Substitutions in an antibody Fv directed at a DUF4160 domain-containing protein

The target is a DUF4160 domain-containing protein from Pseudomonadota.

Target sequence: MPTISMFYGIVIRLYFYDDERYKLPHIHAKYQDHEASFSILDGTVLSGSIPVPKTRLVQAWIEIHRESL

Starting Fv, with its heavy (HC) and light (LC) chains each numbered sequentially: VH: EVQLVESGGGLVQPGGSLRLSCAASGFTFSKYLMNWVRQAPGKGLEWVGEIFGKDFGYTTHYAESVKGRFTISRDDSKNSLYLQMNSLKTEDTAVYYCARGFDFSIDGPDNDLGLDPWGQGTTVTVSS VL: DIVMTQTPLSLSVTPGQPASISCKSSQSLRYIDTPGGLNWVLQKPGQSPQRLIYEASKRDSGVPDRFSGSGSGTDFTLKISRVEAEDVGVYYCMQSLGYPTFGQGTKLEIK

A model of the two together, with the target as the first chain:
Amino acid sequence: MPTISMFYGIVIRLYFYDDERYKLPHIHAKYQDHEASFSILDGTVLSGSIPVPKTRLVQAWIEIHRESL
Amino acid sequence: EVQLVESGGGLVQPGGSLRLSCAASGFTFSKYLMNWVRQAPGKGLEWVGEIFGKDFGYTTHYAESVKGRFTISRDDSKNSLYLQMNSLKTEDTAVYYCARGFDFSIDGPDNDLGLDPWGQGTTVTVSS
Amino acid sequence: DIVMTQTPLSLSVTPGQPASISCKSSQSLRYIDTPGGLNWVLQKPGQSPQRLIYEASKRDSGVPDRFSGSGSGTDFTLKISRVEAEDVGVYYCMQSLGYPTFGQGTKLEIK
Repeated sequence: MPTISMFYGIVIRLYFYDDERYKLPHIHAKYQDHEASFSILDGTVLSGSIPVPKTRLVQAWIEIHRESL
Repeated sequence: EVQLVESGGGLVQPGGSLRLSCAASGFTFSKYLMNWVRQAPGKGLEWVGEIFGKDFGYTTHYAESVKGRFTISRDDSKNSLYLQMNSLKTEDTAVYYCARGFDFSIDGPDNDLGLDPWGQGTTVTVSS
Repeated sequence: DIVMTQTPLSLSVTPGQPASISCKSSQSLRYIDTPGGLNWVLQKPGQSPQRLIYEASKRDSGVPDRFSGSGSGTDFTLKISRVEAEDVGVYYCMQSLGYPTFGQGTKLEIK
């Protein structure tokens, strides 16, 4: 999966595939040894976890880029 | 020394407007999430809203009680945080505090998430 | 919103005696290997709030070691091993996992 953004030690990758767990497009954020996936529609965490400050940054990033995703 | 100093409070009639300021010093202001918190007379603490930095388009979030009436802004070149309050109601009467949120820089700690420090507060009274 | 519930709401303590304040959250505050995003804040009479403890148990600089925080998940406790006159005020627990929410406050008085 291509990296579409990197900021503040966070690597963002976009997944377009439909599967039964994820019926909508979503992103993955990796930070150090941690990884979480996020809904593009509302920024909710779908699976995994990263530190809360990083979660808040990913959600803010999604908010400002949602229309271009 | 890290300091936050609020100003701009006063007496205003219902339906009026007021702009609060918070001057920051002693830290790299642009690296921090910044918050407003209020306290009505004799009551507890209520979060009002937050503002992110430039790299996140200065995104803001608000408590439902103030959404649509209050606007948070910041000027990183002046180390200043602002709260524009419109359509004020008597229930907006409170001491308003600015408070520093988490450091969202690459060097920021992953686990220091609280509000620290707090300013001294500025009093807003909404009364006819 | 995450609801924070404090008990007791008022506490009267003889100087030199211990004090204990409980805080419960409506959902777990745990994130990655931490006990949670739980903070304790003191507002002394006539003063602005000041943070005492973050991440449930970590004291801020300058906070006396008679203050200790414990707990994880949904149940948290602040203890003062020997209450002094300067400890009077209102103690709030606050979660910082999401948008901050506060407990109702616990007023500590000396009897």

Every structure and binding outcome described here is a computational prediction, not a measurement.

The first design carries HC Phe104→Tyr in CDR-H3, where the phenylalanine lies against target Tyr8 and Leu57. The variant shows essentially unchanged predicted binding, and the starting Fv remains the parent, the best design so far. The tyrosine keeps target Leu57 but leaves Tyr8, while HC Asp107 gains contact with target Tyr8 and hydrogen bonds to target Gly9 and Tyr31. These changes may offset one another.

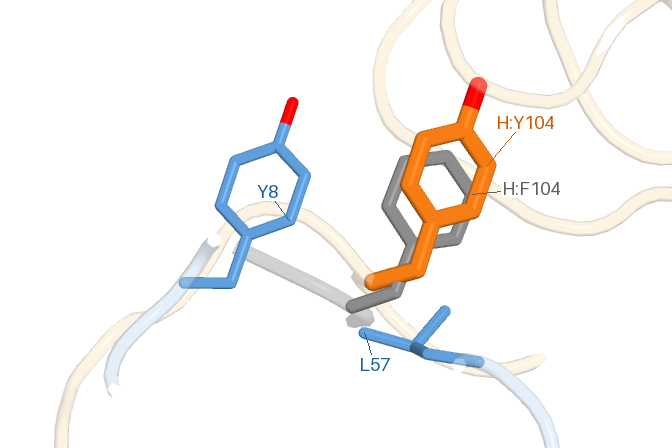
HC Phe104→Tyr beside target Tyr8 and Leu57, with the old side chain gray, the new one orange and target residues blue. Throughout, dashed lines are the polar contacts of just the one model drawn; the description keeps to bonds found in a majority of the models.

HC Glu50→Asp shortens a CDR-H2 side chain that forms a salt bridge with Arg56 on the target helix. For this variant, the predicted affinity holds steady, and the parent is kept. Aspartate makes the same salt bridge, which suggests that the charge matters more than the exact reach.

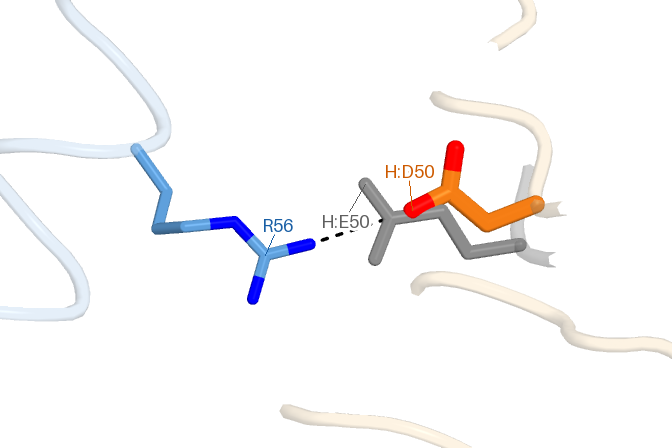
HC Glu50→Asp with target Arg56.

The next design combines HC Phe102→Trp and HC Ser105→Thr in CDR-H3. The phenylalanine rests on target Pro53 and Arg56, while the serine only grazes target Tyr8 and Lys54. The computed consequence of the pair is that binding holds, and neither substitution is retained. The tryptophan adds target Leu57 and the threonine meets target Tyr8. Elsewhere, HC Thr59 reaches target Glu63, and the HC Asp107 backbone hydrogen-bonds to target Tyr31. The added contacts bring no evident net benefit.

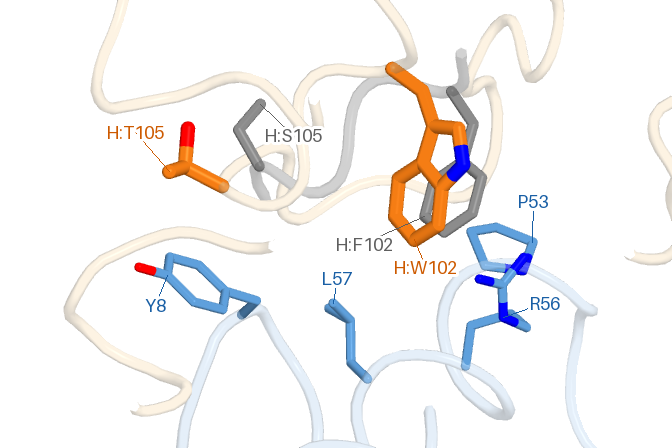
HC Phe102→Trp and HC Ser105→Thr with target Tyr8, Pro53, Arg56 and Leu57.

HC Ser105→Glu changes only that lightly engaged serine near target Tyr8 and Lys54. The prediction: a better binder, which becomes the parent. The glutamate settles against Tyr8 in a target loop. Threonine also makes this contact in the preceding design, so packing alone may not explain the gain. Attraction to target Lys54 could contribute, although no salt bridge is modelled.

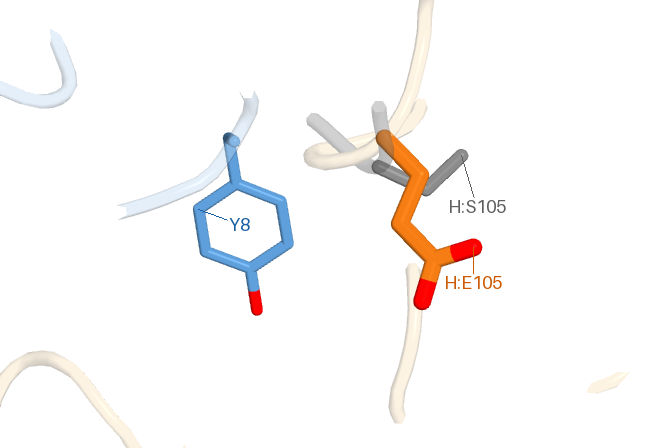
HC Ser105→Glu with target Tyr8.

HC Asp107→Val replaces a CDR-H3 residue that, in this parent, hydrogen-bonds to target Tyr31 and Gln32. With valine present, the hold on the target is expected to loosen, so aspartate stays. Valine only brushes those residues, and its side chain cannot form hydrogen bonds, which probably accounts for the loss.

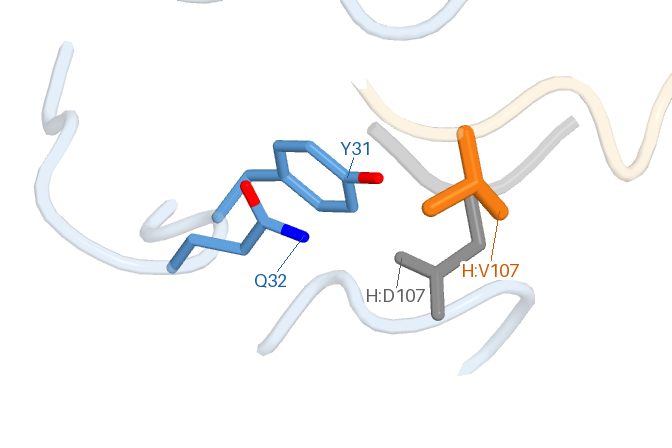
HC Asp107→Val with target Tyr31 and Gln32.

HC Phe102→Gln exchanges a ring that now covers target Pro53, Arg56 and Leu57 for an amide. This variant shows poorer predicted binding and is set aside. The glutamine touches target Pro53 and hydrogen-bonds to its backbone, but gives up the other residues. HC Phe56 also loses target Trp61 and LC Tyr99 loses target Arg56, though HC Asp55 gains packing against target Tyr8. Given that tryptophan is tolerated in the earlier pair, this helix face appears to favor a broad aromatic surface.

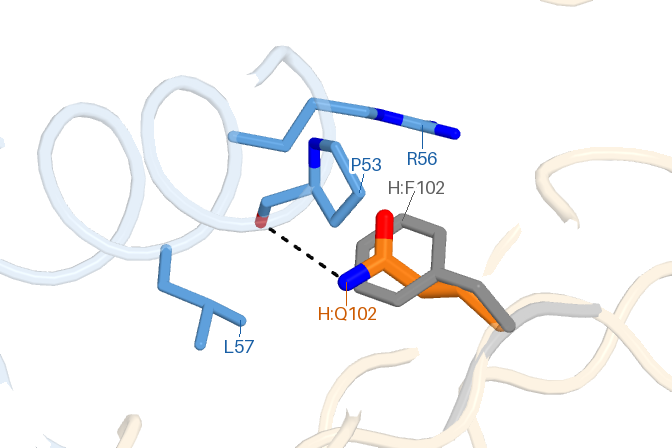
HC Phe102→Gln with target Pro53, Arg56 and Leu57.

HC Pro109→Phe in CDR-H3 is paired with LC Tyr31→Glu in CDR-L1. The proline has no consistent contact with the target, whereas the tyrosine lies along target Ile50, Pro51 and Val52 and hydrogen-bonds to the Ile50 backbone. For the double variant, the predicted affinity improves, and both substitutions enter the parent. The phenylalanine spreads over target Tyr31, Gln32, His34 and Pro51, while the glutamate keeps only target Val52. The newly covered patch is a plausible source of the gain, but this design cannot separate the two substitutions.

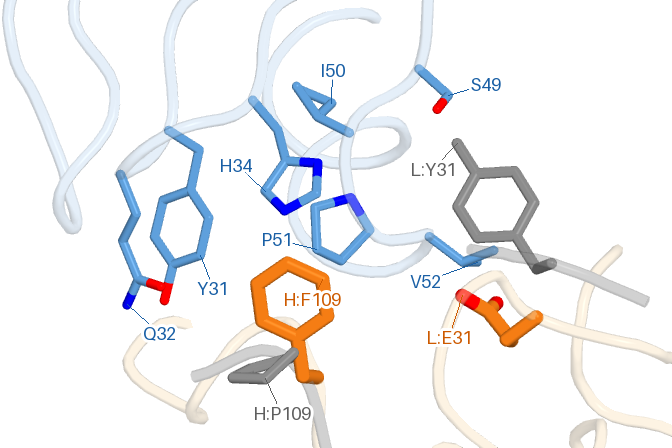
HC Pro109→Phe and LC Tyr31→Glu with target Tyr31, Gln32, His34 and Ser49 through Val52.

HC Glu50→Lys reverses the charge of the residue paired with target Arg56. The computed consequence is that binding worsens sharply, and the parent stands. The complex cannot be modelled reliably, so no new contacts can be assigned. A likely cause is the loss of the salt bridge, perhaps compounded by repulsion between lysine and arginine.

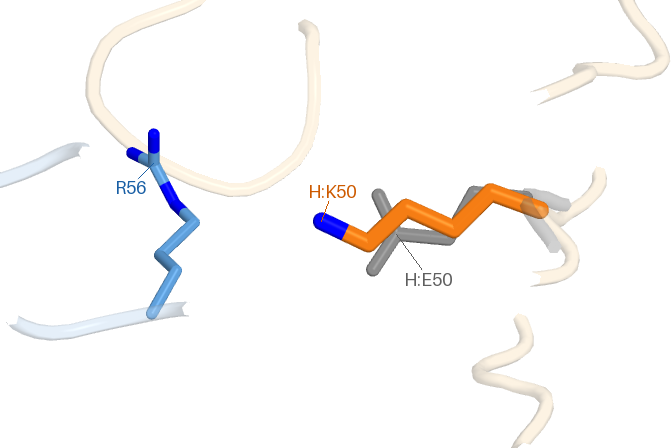
HC Glu50→Lys with target Arg56.

HC Thr59→Ala trims a CDR-H2 residue in marginal contact with target Ala60, Glu63 and Ile64. The prediction: no appreciable change in binding, and threonine is kept. The alanine just reaches target Glu63. Neither side chain engages the helix closely, so this position probably contributes little.

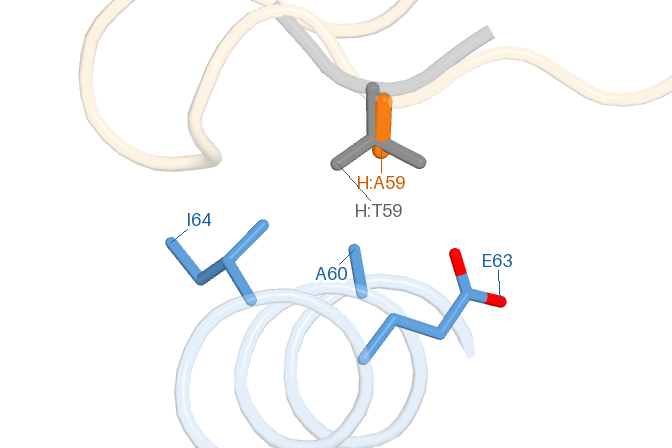
HC Thr59→Ala with target Ala60, Glu63 and Ile64.

HC Glu50→Tyr puts a neutral aromatic residue in place of the acid that bridges to target Arg56. Provided tyrosine is present, the modelled hold on the target loosens, and the design is not carried forward. The ring only skims the arginine. The LC Leu97 backbone gains a hydrogen bond to target Arg56, but this apparently cannot replace the charge pair.

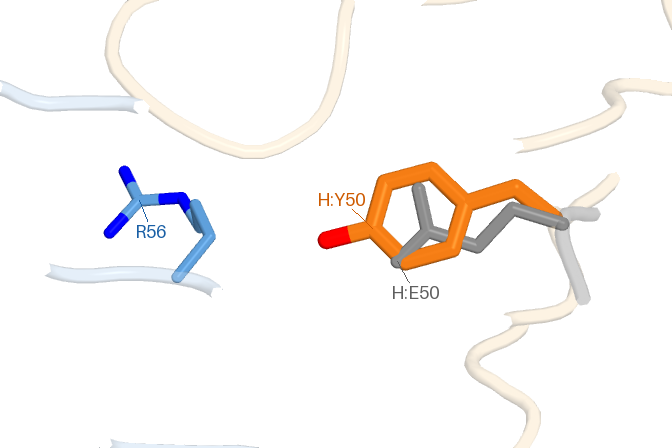
HC Glu50→Tyr with target Arg56.

LC Ile32→Thr alters a CDR-L1 residue that, in this parent, sits at the fringe of target His34 and Ser49. The variant shows about the same predicted binding, and isoleucine stays. The threonine moves against target Val52 as LC Glu31 loses it, so the loop seems merely to pass a contact between neighbors.

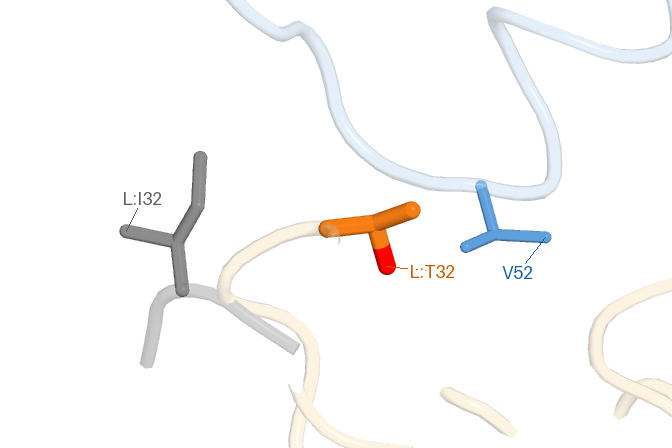
LC Ile32→Thr with target Val52, the old binder superimposed on the new pose.

HC Leu113→Lys introduces a charge where CDR-H3 meets target Val52 and Pro53 at the start of the helix. For this variant, the computed affinity declines, and leucine is retained. Lysine touches the same residues, and the HC Phe104 backbone gains a hydrogen bond to target Lys54, so the contacts do not explain the result. One possibility is the cost of holding a charged group against a nonpolar surface.

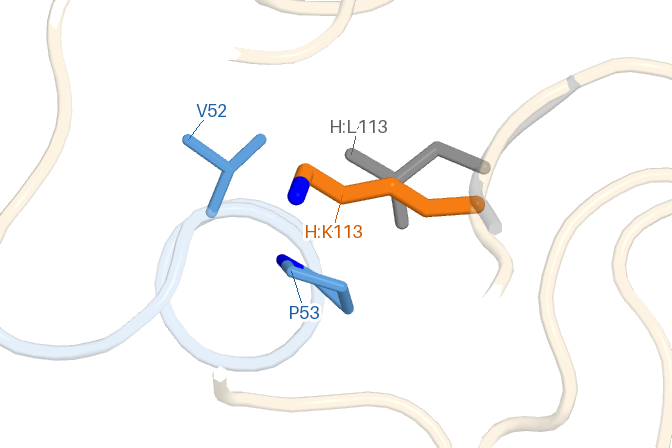
HC Leu113→Lys with target Val52 and Pro53.

HC Phe109→Tyr adds a hydroxyl to the ring lying on target Tyr31, Gln32, His34 and Pro51. The predicted consequence is that binding holds, leaving the parent as it is. The tyrosine loses target Gln32, keeps the rest and hydrogen-bonds to target His34. The ring common to both residues probably supplies most of what this position offers.

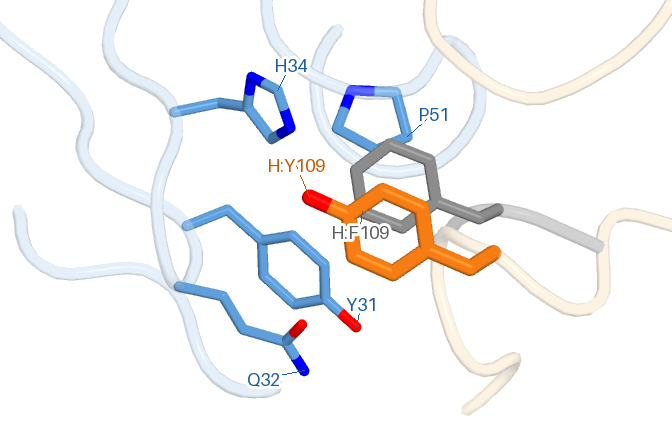
HC Phe109→Tyr with target Tyr31, Gln32, His34 and Pro51.

HC Glu50→Ala reduces the salt-bridge partner of target Arg56 to a methyl side chain. The prediction: a far worse binder, which is discarded. Alanine makes no lasting contact with the target, and HC Phe52 also loses its contact with target Arg56. Removing the acid is thus enough for a large predicted loss without any charge reversal. The salt bridge may also hold the arginine in place for the neighboring ring.

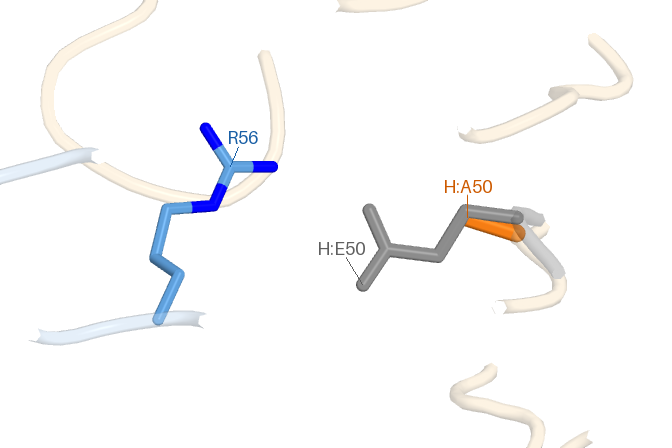
HC Glu50→Ala with target Arg56.

HC Phe104→Asn is combined with LC Glu31→Tyr, a return to the starting residue. In the parent, the phenylalanine contacts target Tyr8 and Leu57, and the glutamate contacts target Val52. With both substitutions present, the hold on the target is expected to loosen, and neither is adopted. The asparagine keeps target Tyr8 but loses Leu57, while the tyrosine covers target Pro51 and Val52. Lost hydrophobic contact with the helix could be responsible, although the LC substitution may contribute as well.

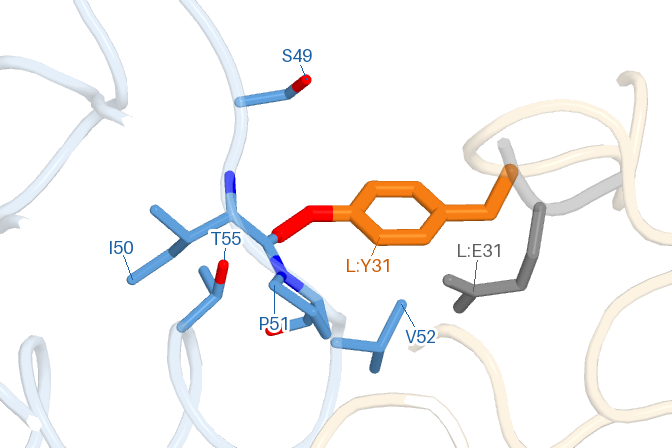
LC Glu31→Tyr with target Ser49, Ile50, Pro51, Val52 and Thr55.

LC Glu31→Asp shortens the CDR-L1 acid that rests on target Val52. This variant shows better predicted binding and becomes the parent. The aspartate lies against target Pro51 and Val52 and hydrogen-bonds to the Val52 backbone. Because the charge is unchanged, the gain probably comes from geometry, with the shorter side chain placing its carboxylate where the backbone amide can reach it.

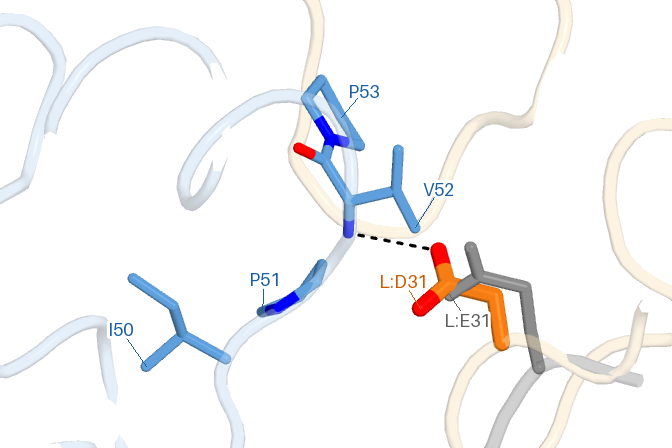
LC Glu31→Asp with target Ile50, Pro51, Val52 and Pro53.

HC Phe109→Pro restores the starting residue where the ring now contacts target Tyr31, His34 and Pro51. For this variant, the predicted affinity declines, and phenylalanine stays. Proline again fails to engage the target consistently. This single substitution isolates HC position 109 and supports the inference that the ring contributes to the gain of the earlier double variant.

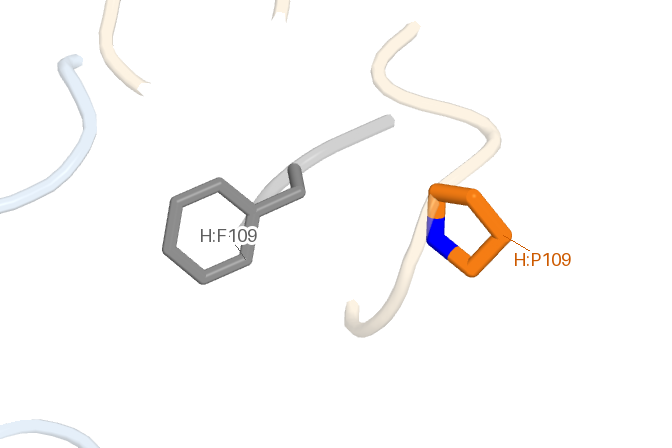
HC Phe109→Pro, with the old binder superimposed on the new pose and no target residue near enough to be drawn.

The best design overall is the parent obtained with LC Glu31→Asp. It differs from the starting Fv by HC Ser105→Glu, HC Pro109→Phe and LC Tyr31→Asp. Its predicted binding is far better than that of the start, and its interface is modelled with confidence.

Final Fv: VH: EVQLVESGGGLVQPGGSLRLSCAASGFTFSKYLMNWVRQAPGKGLEWVGEIFGKDFGYTTHYAESVKGRFTISRDDSKNSLYLQMNSLKTEDTAVYYCARGFDFEIDGFDNDLGLDPWGQGTTVTVSS VL: DIVMTQTPLSLSVTPGQPASISCKSSQSLRDIDTPGGLNWVLQKPGQSPQRLIYEASKRDSGVPDRFSGSGSGTDFTLKISRVEAEDVGVYYCMQSLGYPTFGQGTKLEIK

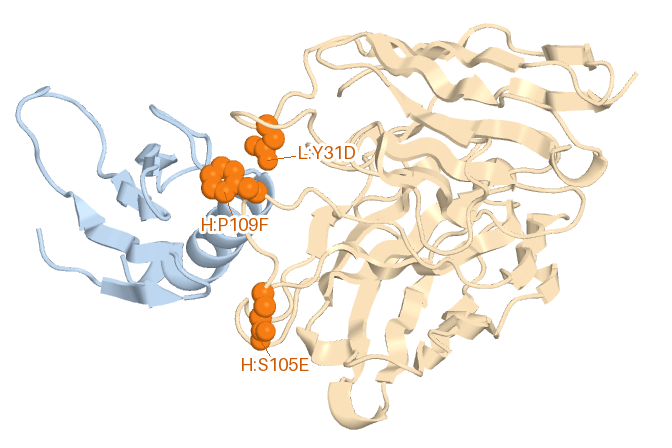
The whole final complex, with the target pale blue, the binder pale orange and the side chains that differ from the start as orange spheres.

Against this target, the predictions favor an acid facing target Arg56, with aromatic and nonpolar residues along the surrounding helix. HC position 50 is the most sensitive site examined and accepts glutamate or aspartate. HC positions 102 and 104 appear to suit aromatic rings, which together cover target Pro53, Arg56, Leu57 and Tyr8, though the ring at 104 is removed only in a double variant. Leucine is preferred to lysine at HC position 113, beside target Pro53. HC Phe52, Phe56 and His61 also contact the helix, and HC Asp55 hydrogen-bonds to target Tyr8, but these residues are not varied.

Around that core, the predictions favor glutamate at HC position 105 against target Tyr8, a hydrogen-bonding aspartate at HC position 107 toward target Tyr31, and phenylalanine or tyrosine at HC position 109 over target Tyr31, His34 and Pro51. At LC position 31 they favor a short acid that can bond to the target Val52 backbone. HC position 59 and LC position 32 tolerate the smaller residues examined. The changes to avoid, as modelled, are glutamine at HC 102, valine at HC 107, proline at HC 109, lysine at HC 113 and, above all, loss of the negative charge opposite target Arg56.